Redesigning a minibinder against a PqqD family protein

The target was a PqqD family protein from a Myxococcales bacterium, and the sequence used may represent just one domain of it.

Target sequence: MPQPERFALHSHARFRVIDGEGVFVLQESGEVLVVNRVAAAVVAGVREGASRAELVSRLVTRFDVEHARASQDVDALLQDLVAAGALVPTPDTSGSDR

Starting binder, 81 residues: KYYEIRVRLKYIDDDFGTSTSGEADITFQFEEDDDGKLTLIGIDVDFLKVDIDMDKFKEIVKKVIKLLIEFIKENFKDLLQ

Computed backbone of the complex, before any changes:
């Protein structure tokens, strides 16, 4: 299955880190989603412009875990955040749209 | 004039999962005077799911409340559409 490589914070979502935990304010649904420190670090990387592959590579390096495991964990998190309305996939054509 | 802003909080304690370990509804109650000044007059918390230590979840809720008060005051007109 094709998987999105790049993501951005949803335009109607806000994200803050409080004591290492991540807090999303989802303005369209009126929900607040709180995620733990590991998930918050992944989201911080997304906001810095890191791709899915870069996020996976960082987890492999930081935790010395197998690439396939890190890939599964990152994919699951990103898919859940898209489903919750916190992130959106960004196509690689934004600057070159025809 | 009286306003309520309701927020659903979901806490996920799993590193990479979506299993909700805490859930609460937070209602912020505001009063706007004739000059347009907002005063927070009440906060109601309804704990819907607590699968973690209650004291830990209450602390998370308190931190989120402080963040949301600042957010609401900065974005009040947008939130009341």
């Amino acid at each position: 299955m094709p998987q999105p490589e790049r993501f951005a914070l949803h335009s109607h979502a806000r994200f803050r880190v409080i004591d290492g935990e991540g807090v999303f304010v989802l303005q369209e649904s009126g929900e607040v989603l709180v995620v733990n420190r590991v998930a918050a670090a992944v989201v911080a990387g997304v906001r810095e412009g890191a791709s899915r592959a870069e996020l996976v590579s960082r987890l492999v390096t930081r935790f010395d875990v197998e690439h396939a495991r890190a890939s599964q964990d990152v994919d699951a998190l990103l898919q859940d955040l898209v489903a919750a309305g916190a992130l959106v996939p960004t196509p690689d054509t934004s600057g070159s749209d025809r | 004039k009286y306003y309520e802003i309701r927020v659903r909080l979901k806490y996920i304690d799993d590193d990479f999962g979506t299993s909700t370990s805490g859930e609460a509804d937070i209602t912020f109650q505001f009063e706007e005077d004739d000059d347009g000044k907002l005063t927070l007059i009440g906060i109601d918390v309804d704990f819907l799911k607590v699968d973690i230590d209650m004291d830990k979840f209450k602390e998370i809720v308190k931190k989120v409340i402080k963040l949301l008060i600042e957010f609401i005051k900065e974005n009040f007109k947008d939130l009341l559409q």

The site centred on a target strand running from G30 to V35, flanked by other strands, the loop residue N36 and a helical surface around L77 and D80. The binder's first strand paired with that target strand, the following loop reached toward the helical surface, and the binder's first helix lay across the sheet. Binding was never measured, so every structure and outcome here is a computed prediction. All changes were made to the binder, each variant starting from the best design so far.

Variant 1. After R8L/D13N, the binder was predicted to bind as before. Leucine kept the arginine's backbone hydrogen bonds to target G30 and V32 and its contact with E31, suggesting that position 8 worked mainly through its main chain. In the binder's loop, N13 lost the backbone hydrogen bond to target N36. Neither change was kept.

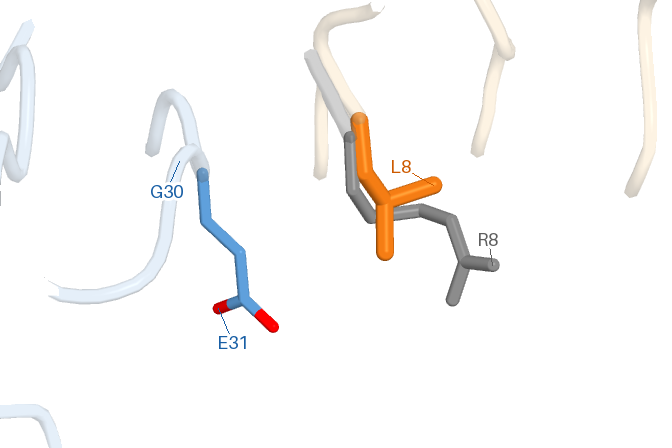
R8L beside target G30 and E31, with the old side chain in gray, the new one in orange and target residues in blue. In every panel, a dashed line is a polar contact in that particular model; the text counts only contacts that most of the models share.

Variant 2. D13N alone left predicted binding about where it was. The neutral amide again only grazed target N36, so neither the aspartate's charge nor that hydrogen bond appeared essential. The starting design stayed in place.

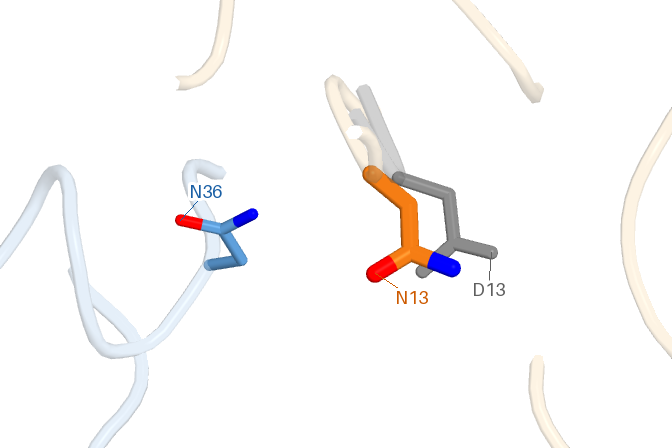
D13N beside target N36.

Variant 3. The K10T/D13E variant seemed, in the model, to bind less strongly than the best design so far. Threonine preserved the strand pairing and touched target L33, but could not replace lysine's salt bridge to target E31. E13 lost the bond to target N36, and binder D14 came near the like-charged target D80. Either the missing attraction or the new repulsion could have hurt, and both changes were dropped.

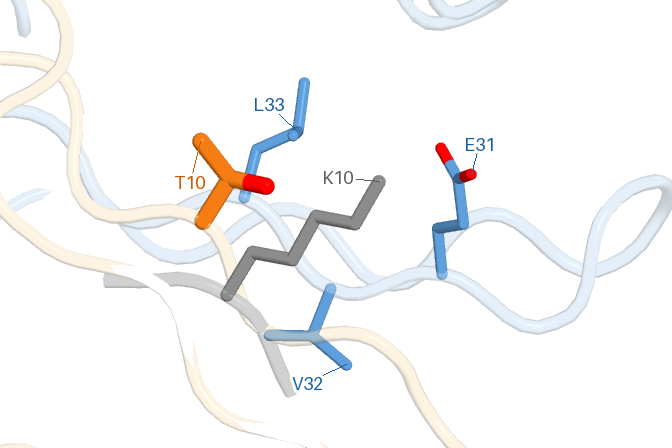
K10T with target E31, V32 and L33.

Variant 4. R8H/F16D was predicted to be about as good a binder as the best design so far. Histidine maintained the contacts at position 8. In the loop, F16 had rested against target V38, L59, D73 and L77, whereas aspartate merely brushed A76 and D80. Binder V64 gained a contact with target V23, but the contacts did not really explain why losing the ring cost so little. The pair was set aside.

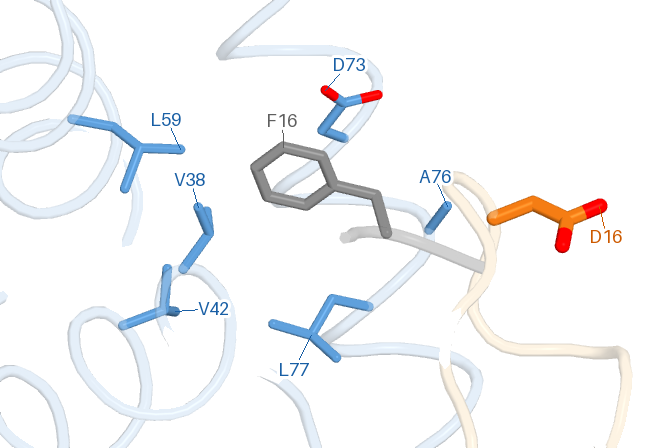
F16D near target V38, L59, D73, A76 and L77.

Variant 5. With D15E/N75W, the binder was expected to bind just as tightly. The longer acid in the loop gave up a hydrogen bond to target N36. On the helix, N75 had skimmed target R14 and tryptophan only skimmed Q27, so its large ring found little to cover. Neither was retained.

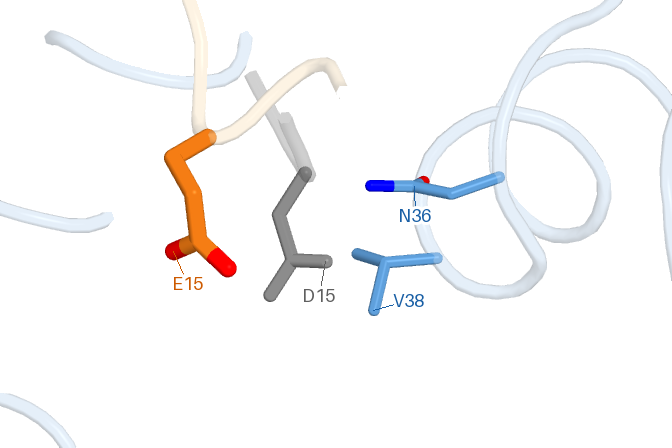
D15E near target N36 and V38.

Variant 6. After V7S/L9W, the binder was predicted to bind far more loosely, and the model could not place it reliably. These strand residues had lain against target V32 and V34. Serine offered less nonpolar surface, while tryptophan may have been too bulky, but with no trustworthy structure both explanations remained guesses. The variant was discarded.

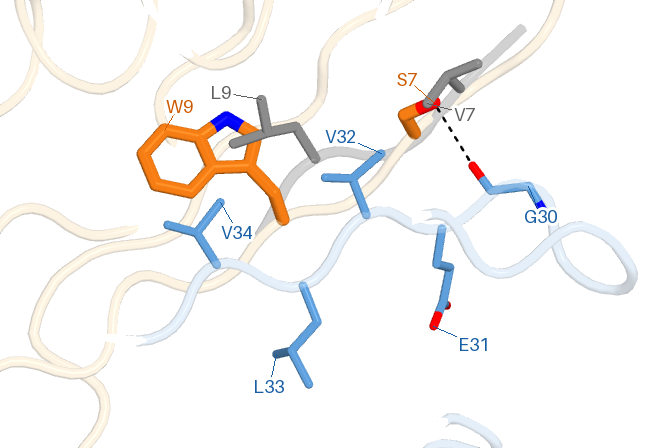
V7S and L9W along target G30 to V34.

Variant 7. I12Y strengthened predicted binding. At the start of the binder's loop, tyrosine kept the backbone pairing with target V34 but lost isoleucine's contact with L33, and binder F16 moved off target V38 and L59. No new contact accounted for the gain, although the ring may have favored a better loop shape. I12Y was carried forward.

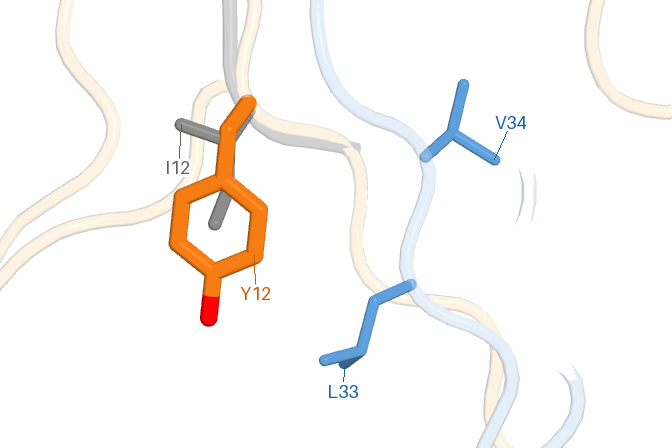
I12Y beside target L33 and V34.

Variant 8. The M54K/I60L variant appeared in the model to bind about as strongly as the best design so far. Helix position 54 stayed clear of the target, and leucine covered target V34 as isoleucine had, a like-for-like hydrophobic exchange. Binder L9 gained a contact with target V32 while binder V64 lost one. The pair was not adopted.

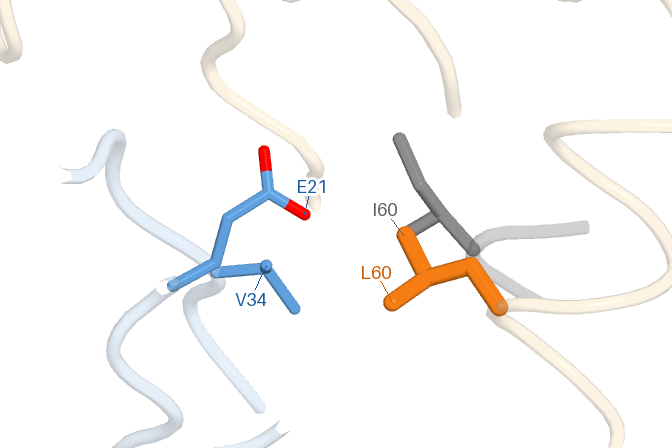
I60L near target E21 and V34.

Variant 9. K10R/F71S was predicted to be a much worse binder than the best design so far. Arginine preserved both the strand pairing and the salt bridge to target E31. On the helix, the small, polar serine abandoned the patch of target R14, V25 and Q27 that phenylalanine had covered. That made F71S the likelier cause, though it was not tested alone. Both were dropped.

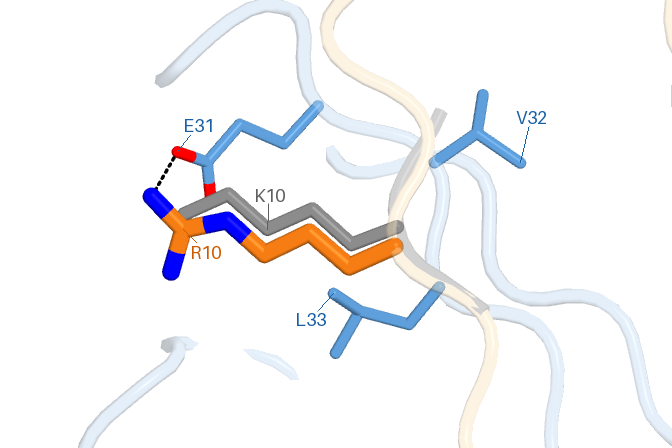
K10R with target E31, V32 and L33.

Variant 10. With Y11W/D13E, the binder was expected to bind much less tightly. At the end of the strand, tryptophan still touched target V34 but, lacking tyrosine's hydroxyl, lost the hydrogen bond to target E21. E13 left target N36 altogether. Since D13N had shed the N36 bond harmlessly, the E21 bond was the more suspect loss, although glutamate at 13 had also featured in an earlier decline. Neither change survived.

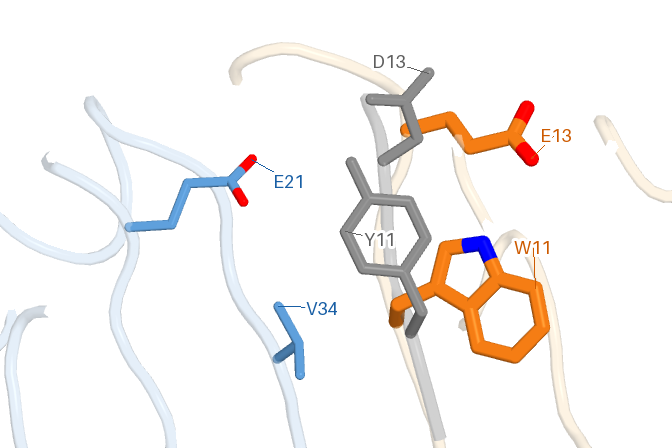
Y11W and D13E, with target E21 and V34.

Variant 11. After V7F/D13P, the binder was predicted to bind more tightly. Valine had touched only target V32, whereas phenylalanine also reached V25 and G30, plausibly burying more nonpolar surface. Proline kept the backbone hydrogen bond to target N36 and may have stiffened the loop, where binder F16 gained contacts with target L33 and A84. The credit could not be divided, and both changes joined I12Y.

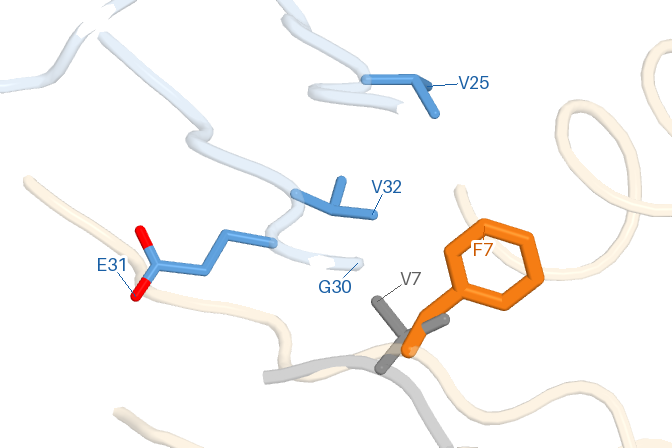
V7F with target V25, G30, E31 and V32.

Variant 12. R6N had no clear effect on predicted binding. Both side chains sat on the fringe of the paired strand, scarcely meeting target G30, so there was probably little to gain or lose. Arginine stayed.

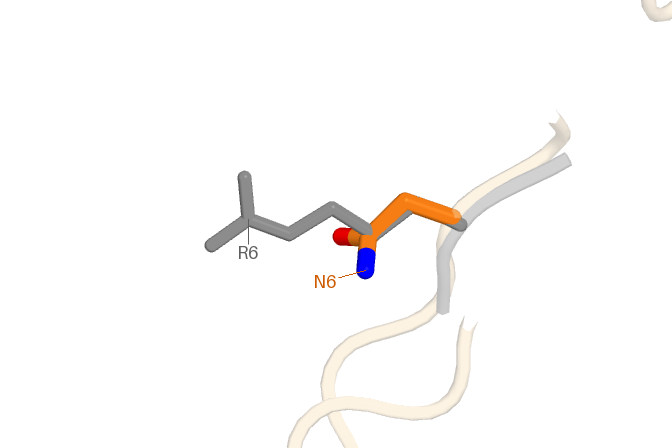
R6N, with no target residue close enough to be drawn.

Variant 13. The F16I/E74L variant seemed, by prediction, to bind less strongly than the best design so far. F16 now occupied a largely hydrophobic pocket formed by target L33, V35, L77, D80, L81 and A84, and the smaller isoleucine reached only V35, D80 and L81. Helix position 74 was out of contact either way. Poorer filling was a plausible cause, but the earlier tolerance of F16D implied that the ring mattered, if at all, only in this newer loop arrangement. The pair was rejected.

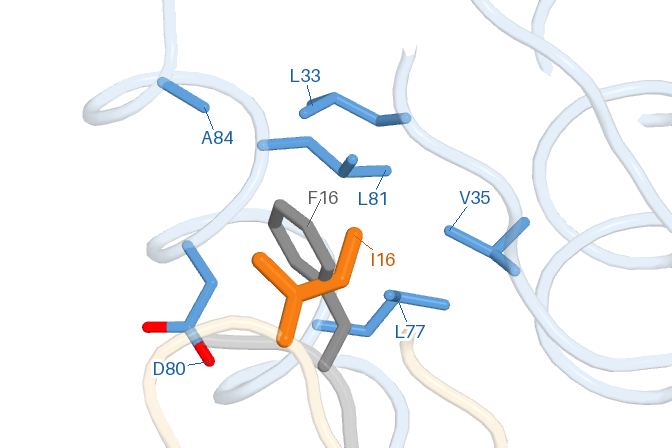
F16I among target L33, V35, L77, D80, L81 and A84.

Variant 14. Y12N was predicted to be a worse binder than the best design so far. Asparagine kept the backbone pairing with target V34 and even touched L33. However, binder F7 slipped off target V25 and G30, and binder K10 off L33, suggesting that tyrosine had helped to seat the whole strand. Y12 was retained.

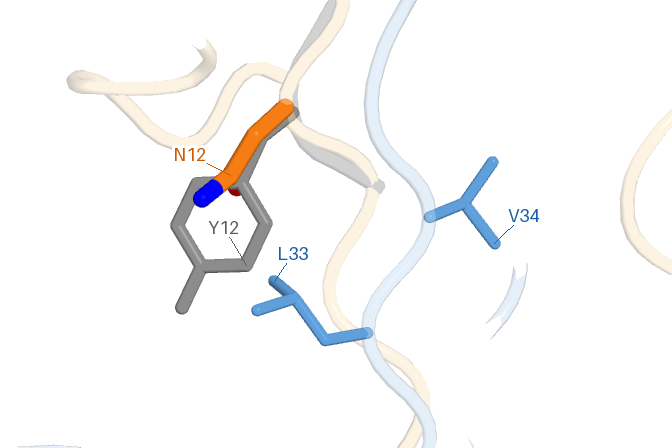
Y12N beside target L33 and V34.

Variant 15. With P13F/F71Y, the binder was expected to bind about as tightly. F13 kept the backbone bond to target N36, so that bond did not require proline. Tyrosine covered target R14, V25 and Q27 just as phenylalanine had, consistent with a patch that suited an aromatic ring. Neither change was taken up.

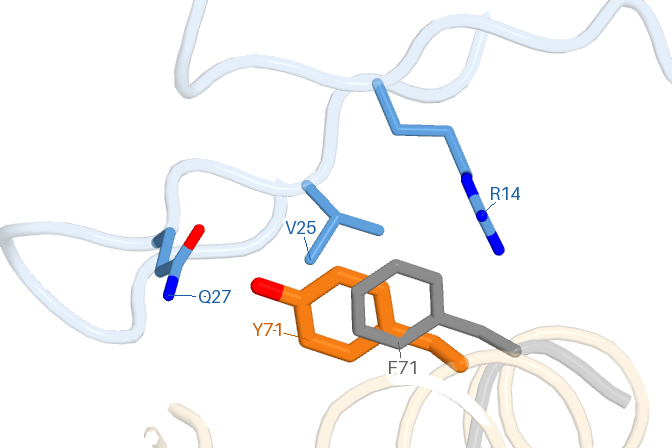
F71Y against target R14, V25 and Q27.

Variant 16. After I5V/I60L, the binder was predicted to bind more tightly. Strand position 5 made no lasting contact with the target, L60 still covered target V34, and binder Y11 settled more closely against target E21. I60L had brought no gain alongside M54K, so the benefit may have come from I5V, the combination or the changed background. The contacts explained little of it. Both changes were carried forward.

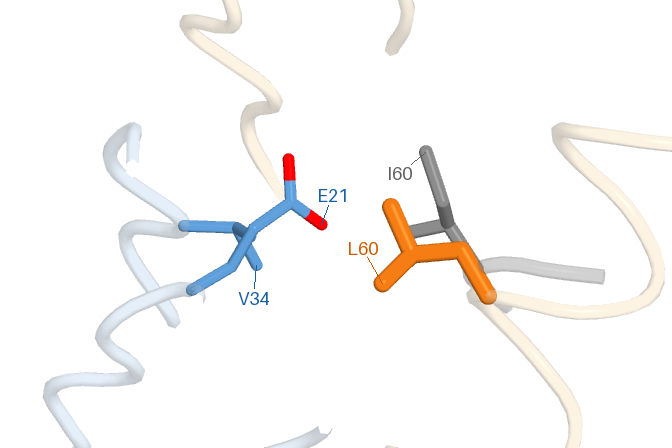
I60L near target E21 and V34.

Variant 17. Y12H greatly weakened predicted binding. The backbone pairing with target V34 persisted, and the only loss was between binder L67 and target I18, which hardly explained so large a drop. Together with Y12N, this suggested that smaller, polar side chains suited position 12 poorly, even with a ring. Tyrosine stayed.

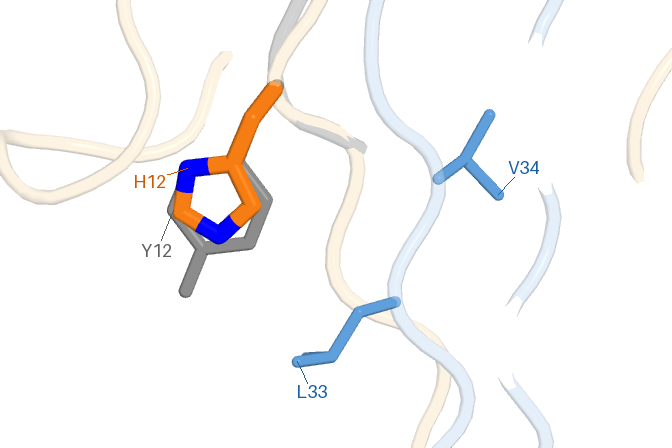
Y12H beside target L33 and V34.

Variant 18. In the model, the K63L/L68E variant seemed to bind far less strongly than the best design so far. On the helix, L63 lost lysine's salt bridge to target D19 and most of its contact with I18. E68 let go of target V32 and put a charge against the nonpolar V25. Either could have been costly, and both were discarded.

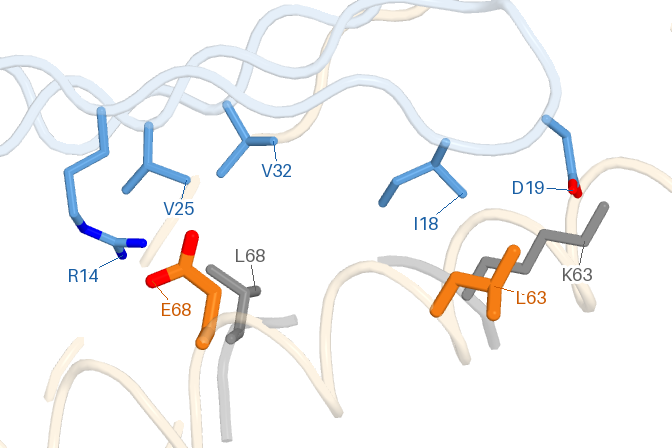
K63L and L68E, with target R14, I18, D19, V25 and V32.

The best design overall was variant 16, carrying I5V/V7F/I12Y/D13P/I60L. It was predicted to bind far better than the starting design, and its interface was modelled with confidence.

Final binder: KYYEVRFRLKYYPDDFGTSTSGEADITFQFEEDDDGKLTLIGIDVDFLKVDIDMDKFKELVKKVIKLLIEFIKENFKDLLQ

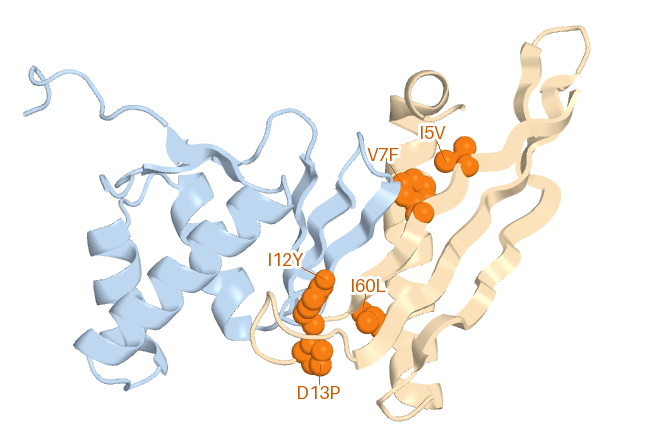
The final complex, with the target in pale blue, the binder in pale orange and side chains that differ from the start as orange spheres.

For this target, the predictions favored a binder strand whose backbone paired with target G30, V32 and V34 through positions 8, 10 and 12, with hydrophobic cover beside it. Binder F7, L9, L60, L67 and L68 supplied that cover over target I18, V23, V25, V32 and V34, joined by an aromatic ring at 71. The favored polar partners were a positive side chain at binder 10 for target E31, tyrosine at 11 for E21 and lysine at 63 for D19. In the binder's loop, the best design had proline at 13 and phenylalanine at 16, which filled the pocket beside the target helix.

The firmest predicted preference was for tyrosine at binder 12 over isoleucine, asparagine or histidine, since those changes were tested singly. Binder positions 6 and 8 looked tolerant. On the weaker evidence of paired changes, the predictions argued against small polar residues at 7 or 71, tryptophan at 9 or 11, glutamate at 13 or 68, a smaller side chain in the final pocket at 16, and removing the positive charge at 10 or 63.